# Substitutions in a minibinder against a putative restriction endonuclease domain

The target was a putative restriction endonuclease domain-containing protein from Gammaproteobacteria.

Target sequence: MNTDEVLLIEPKPQSEVNPLHSYNQGYIQGNLLVALRQQTKYSVIPTVTIDIKGTDYIPDISIYPQREKGLLAEDLIKMTEMPLVAIEVLSPTQGTQEILKKFKTFFEAGIQSCWLIEPVAKAVIVSDFKNRLTFNSNEVIDEVADIHLPVEDIFG

Starting binder sequence: MLKYDPDEGDLEFENEFGDTGKLFKNDDGKIMLDLYAANDEDDEGFPLVSKDLTSYSKEEINEIVKQLLVYYPKVILKSNLQ

Modelled complex:
């Protein structure tokens, strides 16, 4: 009983192929942008480049304090100001560990909280320097950034 | 088509990065999906996500299995059969 293992599927290397995941990442990203932009105290920016000690990072979504409405007169190709929140949607082409390590770098750079969106369980992992909490029903709550939004708004 | 049958045993999933997942019935009879990050510094035996699927239909669980295979393409059955 306790030693009976049956390999059902042994995959071949497939690191270069993931078309279905791209659609679902985009779907979730779109929902999340709409939901977060209801939080009028923030600027919610997809795919901006941030510079941490000469290394570029591109979170799927970065949350900054609200600025005046509209485009910047002097555009910023790369942010040296850290976002309050950085959000990553998990892709099958990524390891979860690499994202969690990246979050540690983000916290050290002054980002207050980081979200990992896990599409299979429809869960959101909200982390800060001290804590990691998982939400898979009701509301996502980020107490550090004072953000509350229904889980179903992200995955529905 | 891979389907989860709790009477056959646990399904364990793995990807090339060492992340793992488990679909199983716990000691309380609940159907659980646990997901683990590889080498998680805060993972002292705890999953990154633990979700109770007991209220899910067989069809809903099979859809989750399809999604799991995209993220965790290696699958092992830990069989209860003798």
């Amino acid at each position: 009983m306790n030693t009976d293992e049956v390999l059902l599927i042994e995959p071949k290397p497939q690191s270069e192929v993931n078309p279905l995941h791209s659609y679902n990442q985009g779907y979730i990203q779109g929902n999340l942008l709409v939901a977060l932009r209801q939080q009028t105290k923030y600027s919610v920016i997809p795919t901006v480049t941030i510079d941490i000690k000469g290394t570029d990072y591109i979170p799927d979504i970065s949350i900054y304090p609200q600025r005046e409405k509209g485009l910047l007169a002097e555009d910023l190709i790369k942010m040296t100001e850290m976002p309050l929140v950085a959000i990553e949607v998990l892709s099958p082409t990524q390891g979860t560990q690499e994202i969690l390590k990246k979050f540690k770098t983000f916290f050290e750079a002054g980002i207050q909280s980081c979200w990992l969106i896990e599409p299979v369980a429809k869960a959101v992992i909200v982390s800060d320097f001290k804590n990691r909490l998982t939400f898979n029903s009701n509301e996502v709550i980020d107490e550090v950034a004072d953000i509350h939004l229904p889980v179903e708004d992200i995955f529905g | 088509m891979l389907k989860y049958d709790p009477d056959e045993g646990d399904l364990e999933f793995e990807n090339e990065f060492g992340d793992t997942g488990k679909l199983f019935k716990n000691d309380d009879g609940k159907i659980m999906l646990d997901l683990y990050a590889a080498n998680d510094e805060d993972d002292e035996g705890f999953p990154l996500v633990s979700k109770d699927l007991t209220s899910y239909s067989k069809e809903e669980i099979n859809e989750i299995v399809k999604q799991l295979l995209v993220y965790y393409p290696k699958v092992i059955l830990k069989s209860n059969l003798q």

Every structure and outcome here came from computational prediction, not from measurement.

## Candidate 1: glutamate 59 to aspartate, leucine 68 to alanine

Both positions lay in the binder's helix, where Leu68 packed against the target's Val120 and Glu59 had no lasting target contact. With these substitutions applied, predicted binding went up, and this became the running best.

Ala68 only grazed Val120, and Asp59 stayed off the target. A smaller side chain may have let the helix settle more comfortably, but the contacts did not explain the gain.

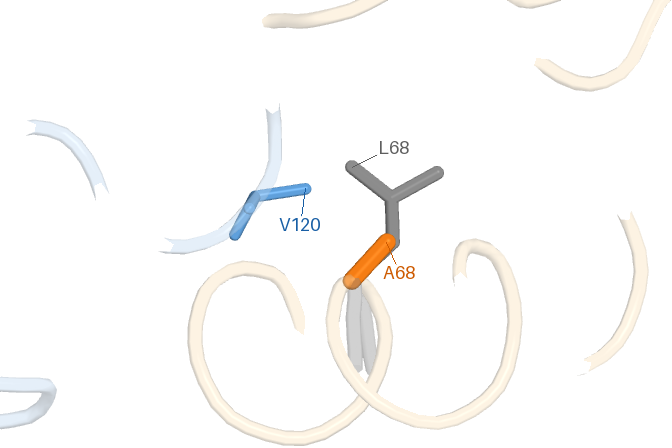
Binder leucine 68 to alanine beside target Val120, with the old side chain gray, the new one orange and the target blue. Throughout, dashed lines are the polar contacts of just the one model drawn; only those that persist from model to model count as bonds in the text.

## Candidate 2: lysine 22 to arginine, serine 50 to alanine

The binder's Ser50 hydrogen-bonded through its backbone to the target's Asn136, while Lys22 had no steady partner on the target. In terms of predicted binding, the pair was neither a gain nor a loss, and the running best stayed.

Arg22 also found no partner, and Ala50 merely brushed Asn136. The serine hydroxyl therefore seemed dispensable.

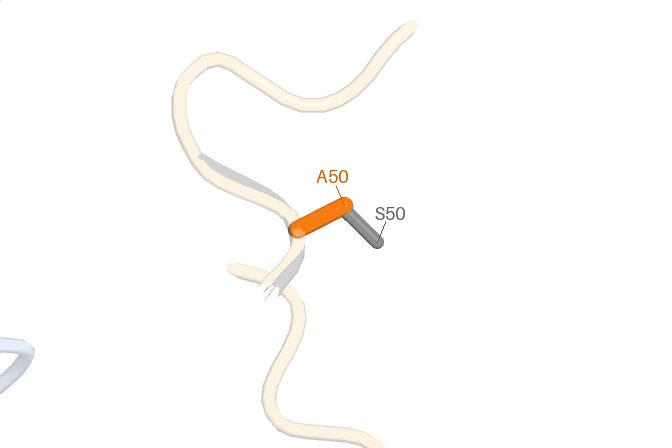
Binder serine 50 to alanine, old binder overlaid on the new pose, with no target residue near enough to draw.

## Candidate 3: phenylalanine 17 to histidine, glutamate 41 to tyrosine, valine 49 to leucine, alanine 68 to valine

The binder's Phe17 lay against target Thr93, Gln94 and Gly95, and Val49 against target Ala123, Ile125 and Thr134. Glu41 and Ala68 grazed target Lys104 and Val120, respectively. Modelled binding suffered, and the set was dropped.

His17 hydrogen-bonded to the Thr93 backbone, Tyr41 lost touch, and Val68 added no packing. Leu49 shifted to target Glu118 and Ala121, perhaps fitting the valine's niche poorly, though any of the four could have been responsible.

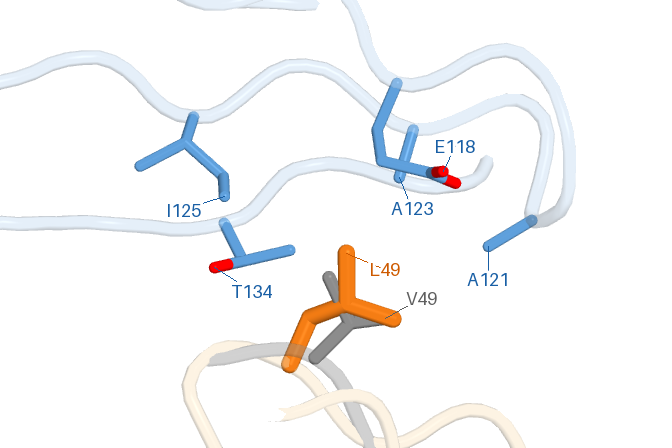
Binder valine 49 to leucine, overlaid on the new pose, with target Glu118, Ala121, Ala123, Ile125 and Thr134.

## Candidate 4: leucine 48 to serine, valine 49 to isoleucine

The binder's Leu48 packed on target Ile125 and Arg132 and made a backbone hydrogen bond to target Thr134; Val49 sat on target Ala123, Ile125 and Thr134. Predicted binding by this variant trailed that of the running best, which was retained.

Ile49 kept the valine's partners and added target Glu118, whereas Ser48 kept only the backbone bond. The likelier cost was at position 48, since a small polar side chain cannot cover a hydrophobic patch as leucine does.

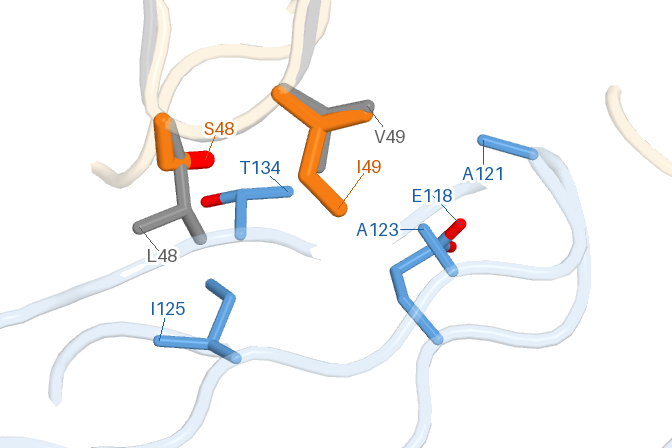
Binder leucine 48 to serine and valine 49 to isoleucine, overlaid on the new pose, with target Glu118, Ala123, Ile125 and Thr134.

## Candidate 5: leucine 33 to isoleucine, alanine 68 to threonine

The binder's Leu33 rested on target Ala121, and Ala68 lightly touched target Val120. When both were replaced, computed binding went down, so neither substitution was kept.

Ile33 left Ala121 and only skimmed Val120, against which Thr68 now packed. Both new residues branch close to the backbone, which may have shortened the reach of position 33 and suited the helix poorly at 68.

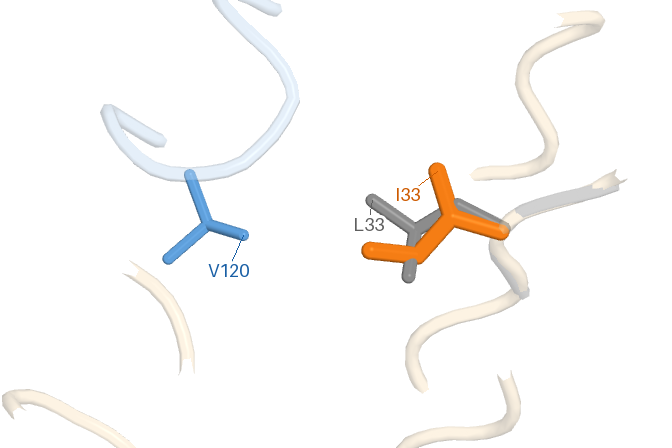
Binder leucine 33 to isoleucine, overlaid on the new pose, with target Val120.

## Candidate 6: leucine 33 to tyrosine, serine 50 to asparagine, lysine 51 to tyrosine, tyrosine 71 to isoleucine

The binder's Leu33 touched target Ala121, and Ser50 bonded to target Asn136. Lys51 packed on both and hydrogen-bonded to the Ala121 backbone. Tyr71 hydrogen-bonded to the backbone of target Leu90 and packed on Leu90, Ser91, Pro92, Pro119 and Val120. For predicted binding, this set was a large step backward, and it was discarded.

Tyr33 added Val120, but the hydrogen bonds from positions 50, 51 and 71 vanished. Tyr51 kept only Asn136, and Ile71 only Leu90 and Pro119. These losses probably compounded one another.

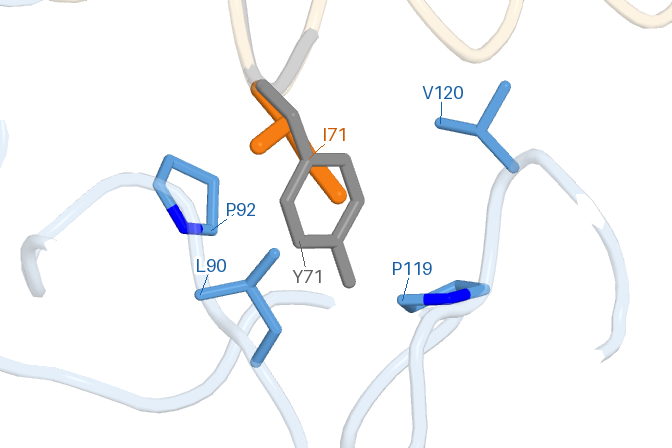
Binder tyrosine 71 to isoleucine, overlaid on the new pose, with target Leu90, Pro92, Pro119 and Val120.

## Candidate 7: phenylalanine 17 to tryptophan, glutamate 41 to lysine

The binder's Phe17 covered the target loop from Thr93 to Gly95, and Glu41 was at the fringe of target Lys104. Modelled binding was essentially unaffected, leaving the running best in place.

Trp17 covered the same loop and Lys41 made no steady contact, while binder Asp19 lost a hydrogen bond to target Thr96. The loop apparently accepted a larger ring without rewarding it.

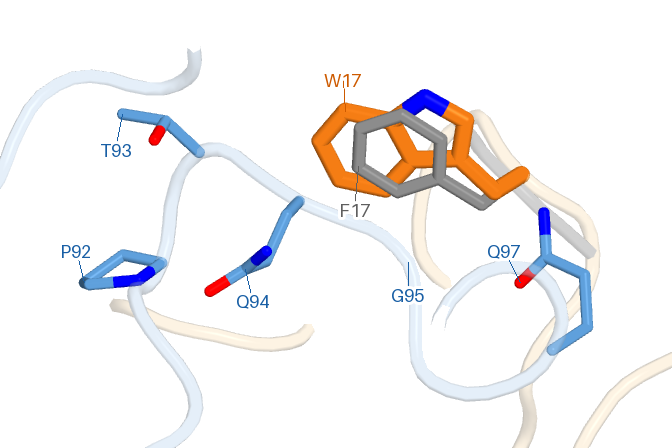
Binder phenylalanine 17 to tryptophan, overlaid on the new pose, with target Pro92, Thr93, Gln94, Gly95 and Gln97.

## Candidate 8: leucine 33 to valine, asparagine 39 to methionine, leucine 48 to threonine, serine 50 to isoleucine

The binder's Leu33 packed on target Ala121, and Leu48 on target Ile125 and Arg132. The backbones of Asn39, Leu48 and Ser50 bonded to target Gln97, Thr134 and Asn136, respectively. This variant's predicted binding fell short of the running best, and it was set aside.

Thr48 and Ile50 kept their backbone bonds, but Val33 and Met39 hardly reached their partners. Packing at 48 disappeared, as did binder Asp40's salt bridge to Arg132. These losses seemingly outweighed new backbone pairing with target Glu5, Leu7 and Ile9.

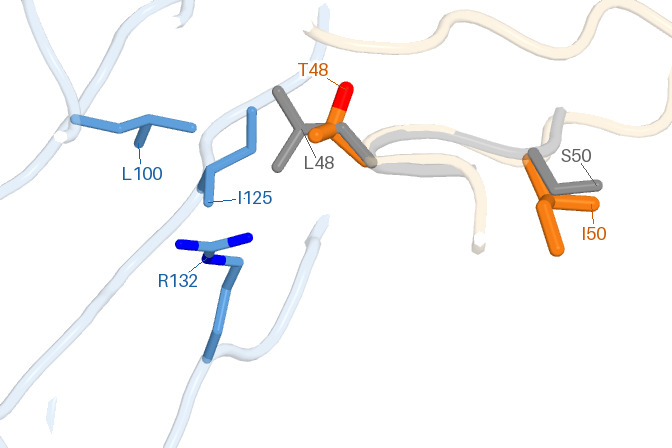
Binder leucine 48 to threonine and serine 50 to isoleucine, overlaid on the new pose, with target Leu100, Ile125 and Arg132.

## Candidate 9: leucine 33 to tyrosine, serine 50 to threonine, lysine 51 to phenylalanine, isoleucine 64 to asparagine

The binder's Leu33, Ser50 and Lys51 together held target Ala121 and Asn136, while Ile64 grazed target Val120. With the four substitutions applied, expected binding went down sharply, and none was carried forward.

Tyr33 spanned Val120 and Ala121, Thr50 kept its backbone bond, and Asn64 bonded to the Val120 backbone. Phe51, lacking a side-chain donor, lost the bond to Ala121 and also left Asn136. That was a plausible cause, although Tyr33 had also appeared in candidate 6.

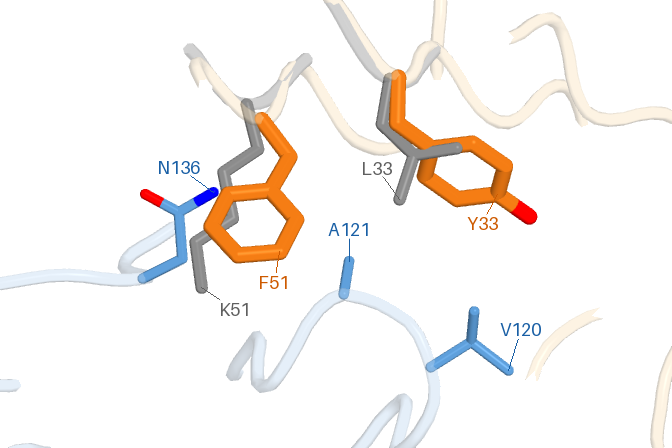
Binder lysine 51 to phenylalanine and leucine 33 to tyrosine, overlaid on the new pose, with target Val120, Ala121 and Asn136.

## Candidate 10: glutamate 16 to lysine, glutamine 67 to leucine, leucine 77 to isoleucine, leucine 81 to serine

In the running best, binder Gln67 only brushed target Asn24 and Val120, and the other three had no stable target contact. In terms of predicted binding, the set was an improvement, and it became the running best.

Leu67 packed on target Pro119 and Val120, a natural hydrophobic match. Ile77, a good strand former, packed on target Glu5 and paired with its backbone. Lys16 stayed clear, and Ser81 grazed target Met1. Positions 67 and 77 were the likeliest contributors, though neither was tested alone.

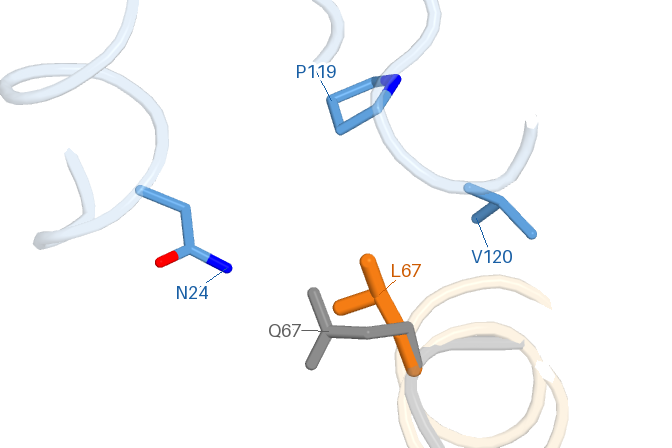
Binder glutamine 67 to leucine, overlaid on the new pose, with target Asn24, Pro119 and Val120.

## Candidate 11: serine 79 to proline, asparagine 80 to lysine

The binder's Ser79 skimmed target Thr3, and Asn80 had no regular contact. Computed binding held level, so the running best was unchanged.

Pro79 lightly touched target Thr3 and Asp4, and Lys80 remained free. Proline usually disrupts strands, so its tolerance suggested that the useful pairing ended before this point.

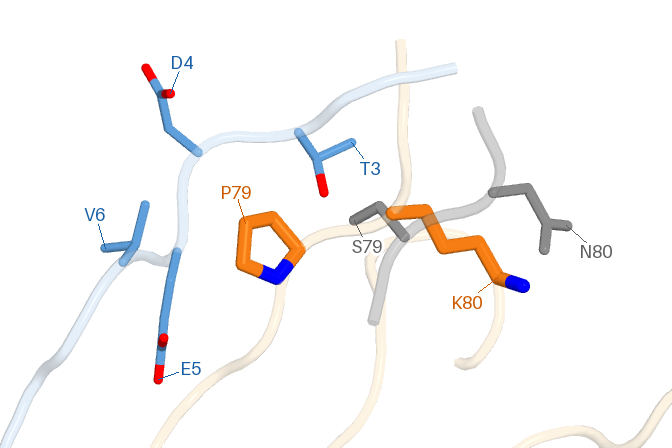
Binder serine 79 to proline and asparagine 80 to lysine, with target Thr3, Asp4, Glu5 and Val6.

## Candidate 12: lysine 51 to histidine, serine 81 to tyrosine

The binder's Lys51 bonded to the backbone of target Ala121 and packed on Ala121 and Asn136; Ser81 grazed target Met1. Predicted binding by this variant trailed far behind the running best, and it was not adopted.

His51 kept all of lysine's contacts and Tyr81 only brushed target Thr3, so the contacts left the drop unexplained. Lysine's charge or flexibility may have mattered beyond its hydrogen bond.

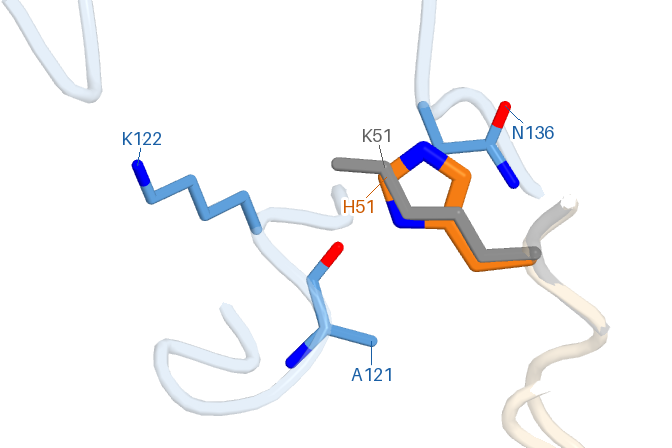
Binder lysine 51 to histidine, with target Ala121, Lys122 and Asn136.

## Candidate 13: leucine 2 to methionine, aspartate 19 to serine, leucine 48 to alanine, leucine 69 to phenylalanine

The binder's Asp19 packed on target Thr96 and hydrogen-bonded to its side chain and backbone. Leu48 covered target Ile125 and Arg132, Leu69 packed on target Ile9, and Leu2 grazed target Leu7. Once these were replaced, modelled binding went down steeply, and the running best stood.

Ser19 kept only the bond to the Thr96 backbone, Ala48 only its backbone bond to target Thr134, and Met2 and Phe69 had no steady contact. Weakening several separate patches probably explained the size of the drop.

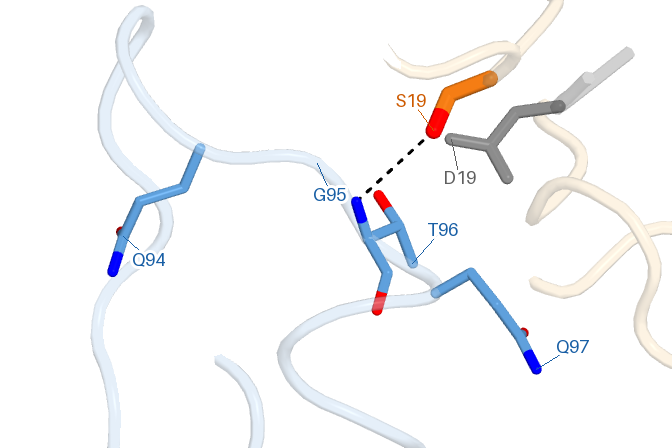
Binder aspartate 19 to serine, with target Gln94, Gly95, Thr96 and Gln97.

## Candidate 14: alanine 38 to leucine, aspartate 40 to phenylalanine, leucine 48 to phenylalanine, lysine 74 to arginine

The binder's Asp40 formed a salt bridge with target Arg132, beside Leu48 on target Ile125 and Arg132. Ala38 brushed target Gln97, and Lys74 packed on target Val6 and Leu8. For predicted binding, the set was a step backward, and it was left behind.

Phe40 packed on target Leu100 and Arg132, and Phe48 on target Thr96, Glu118 and Ile125. Leu38 added nothing, and Arg74 lost Leu8. The aromatic packing apparently could not repay the loss of salt bridges from Asp40 and from binder Asp42 to target Lys104.

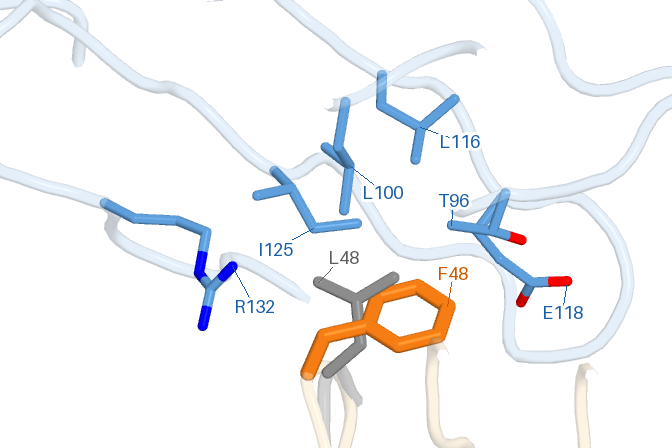
Binder leucine 48 to phenylalanine, with target Thr96, Leu100, Leu116, Glu118, Ile125 and Arg132.

## Candidate 15: tyrosine 71 to valine, isoleucine 77 to tyrosine

The binder's Tyr71 lay between target Leu90 to Pro92 and Pro119 to Val120, bonded to the Leu90 backbone, while Ile77 paired with target Glu5. Expected binding suffered badly, and both substitutions were dropped.

Val71 reached only Val120, Tyr77 lost steady contact, and binder Leu67 came away from Pro119 and Val120. As in candidate 6, a short aliphatic residue seemed unable to replace tyrosine's ring and hydroxyl, although the loosened strand may have contributed.

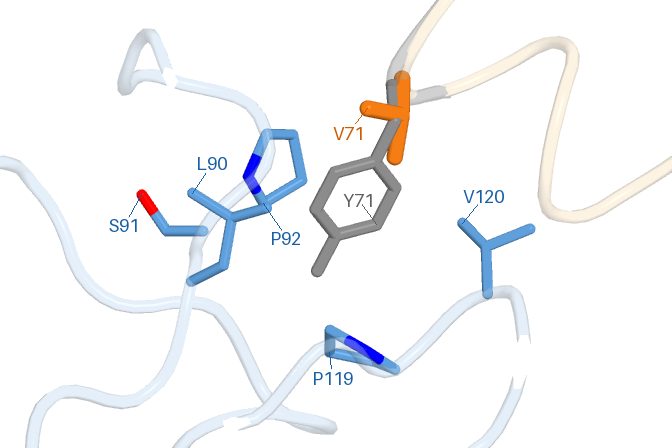
Binder tyrosine 71 to valine, with target Leu90, Ser91, Pro92, Pro119 and Val120.

## Candidate 16: aspartate 43 to asparagine, lysine 51 to valine, leucine 67 to valine, isoleucine 76 to leucine

The binder's Asp43 formed a salt bridge with target Arg132, and Lys51 held target Ala121 and Asn136. Leu67 packed on target Pro119 and Val120, and Ile76 on target Asp4. This variant's predicted binding lagged far behind the running best, and it was not kept.

Neutral Asn43 lost the bridge, Val51 lost Ala121, Val67 lost Pro119, and Leu76 only skimmed the target's strand. Binder Ser50 also lost its bond to Asn136. The damage was probably shared.

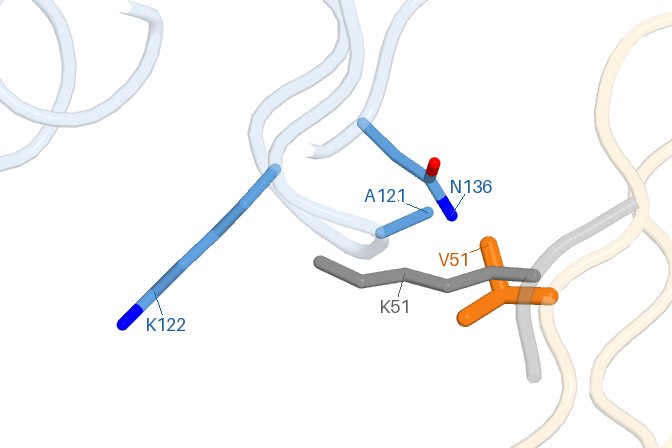
Binder lysine 51 to valine, with target Ala121, Lys122 and Asn136.

## The overall best and what the target favored

Candidate 10 was the overall best, combining its four substitutions with the two from candidate 1. It was predicted to bind better than the starting design, with a confidently modelled interface.

Final binder sequence: MLKYDPDEGDLEFENKFGDTGKLFKNDDGKIMLDLYAANDEDDEGFPLVSKDLTSYSKDEINEIVKLALVYYPKVIIKSNSQ

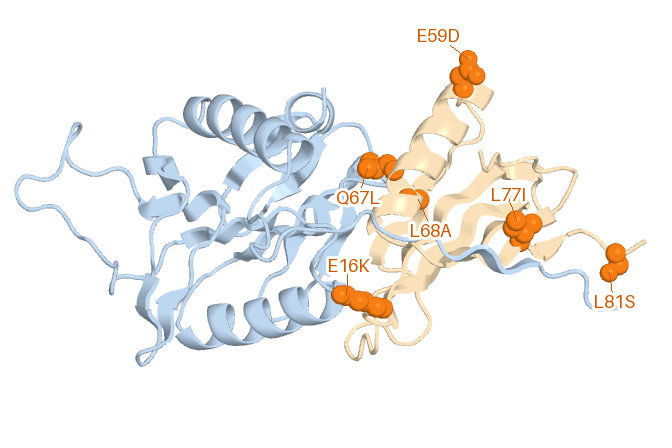
The final complex, with the target pale blue, the binder pale orange and side chains that differ from the start as orange spheres.

The predictions favored a binder with tyrosine at 71, reaching the backbone of target Leu90; lysine at 51, against target Ala121 and Asn136; and a medium hydrophobic side chain, leucine, at 48, over target Ile125 and Arg132. Every candidate replacing one of these fared worse, although always alongside other substitutions.

Around them, the models preferred binder Leu33, Val49 and Leu67 on the target's largely nonpolar surface from Pro119 to Ala123, with a small residue at 68. They also favored an aromatic ring at 17, aspartate at 19 for target Thr96, acidic residues at 40, 42 and 43 facing target Arg132 and Lys104, and a strand through Ile77 paired with the target's N-terminal segment. Binder positions 22, 41, 50, 79 and 80 tolerated some variation. The predictions argued against shrinking the side chains at 48 or 71, replacing Lys51, or giving up salt bridges for extra bulk.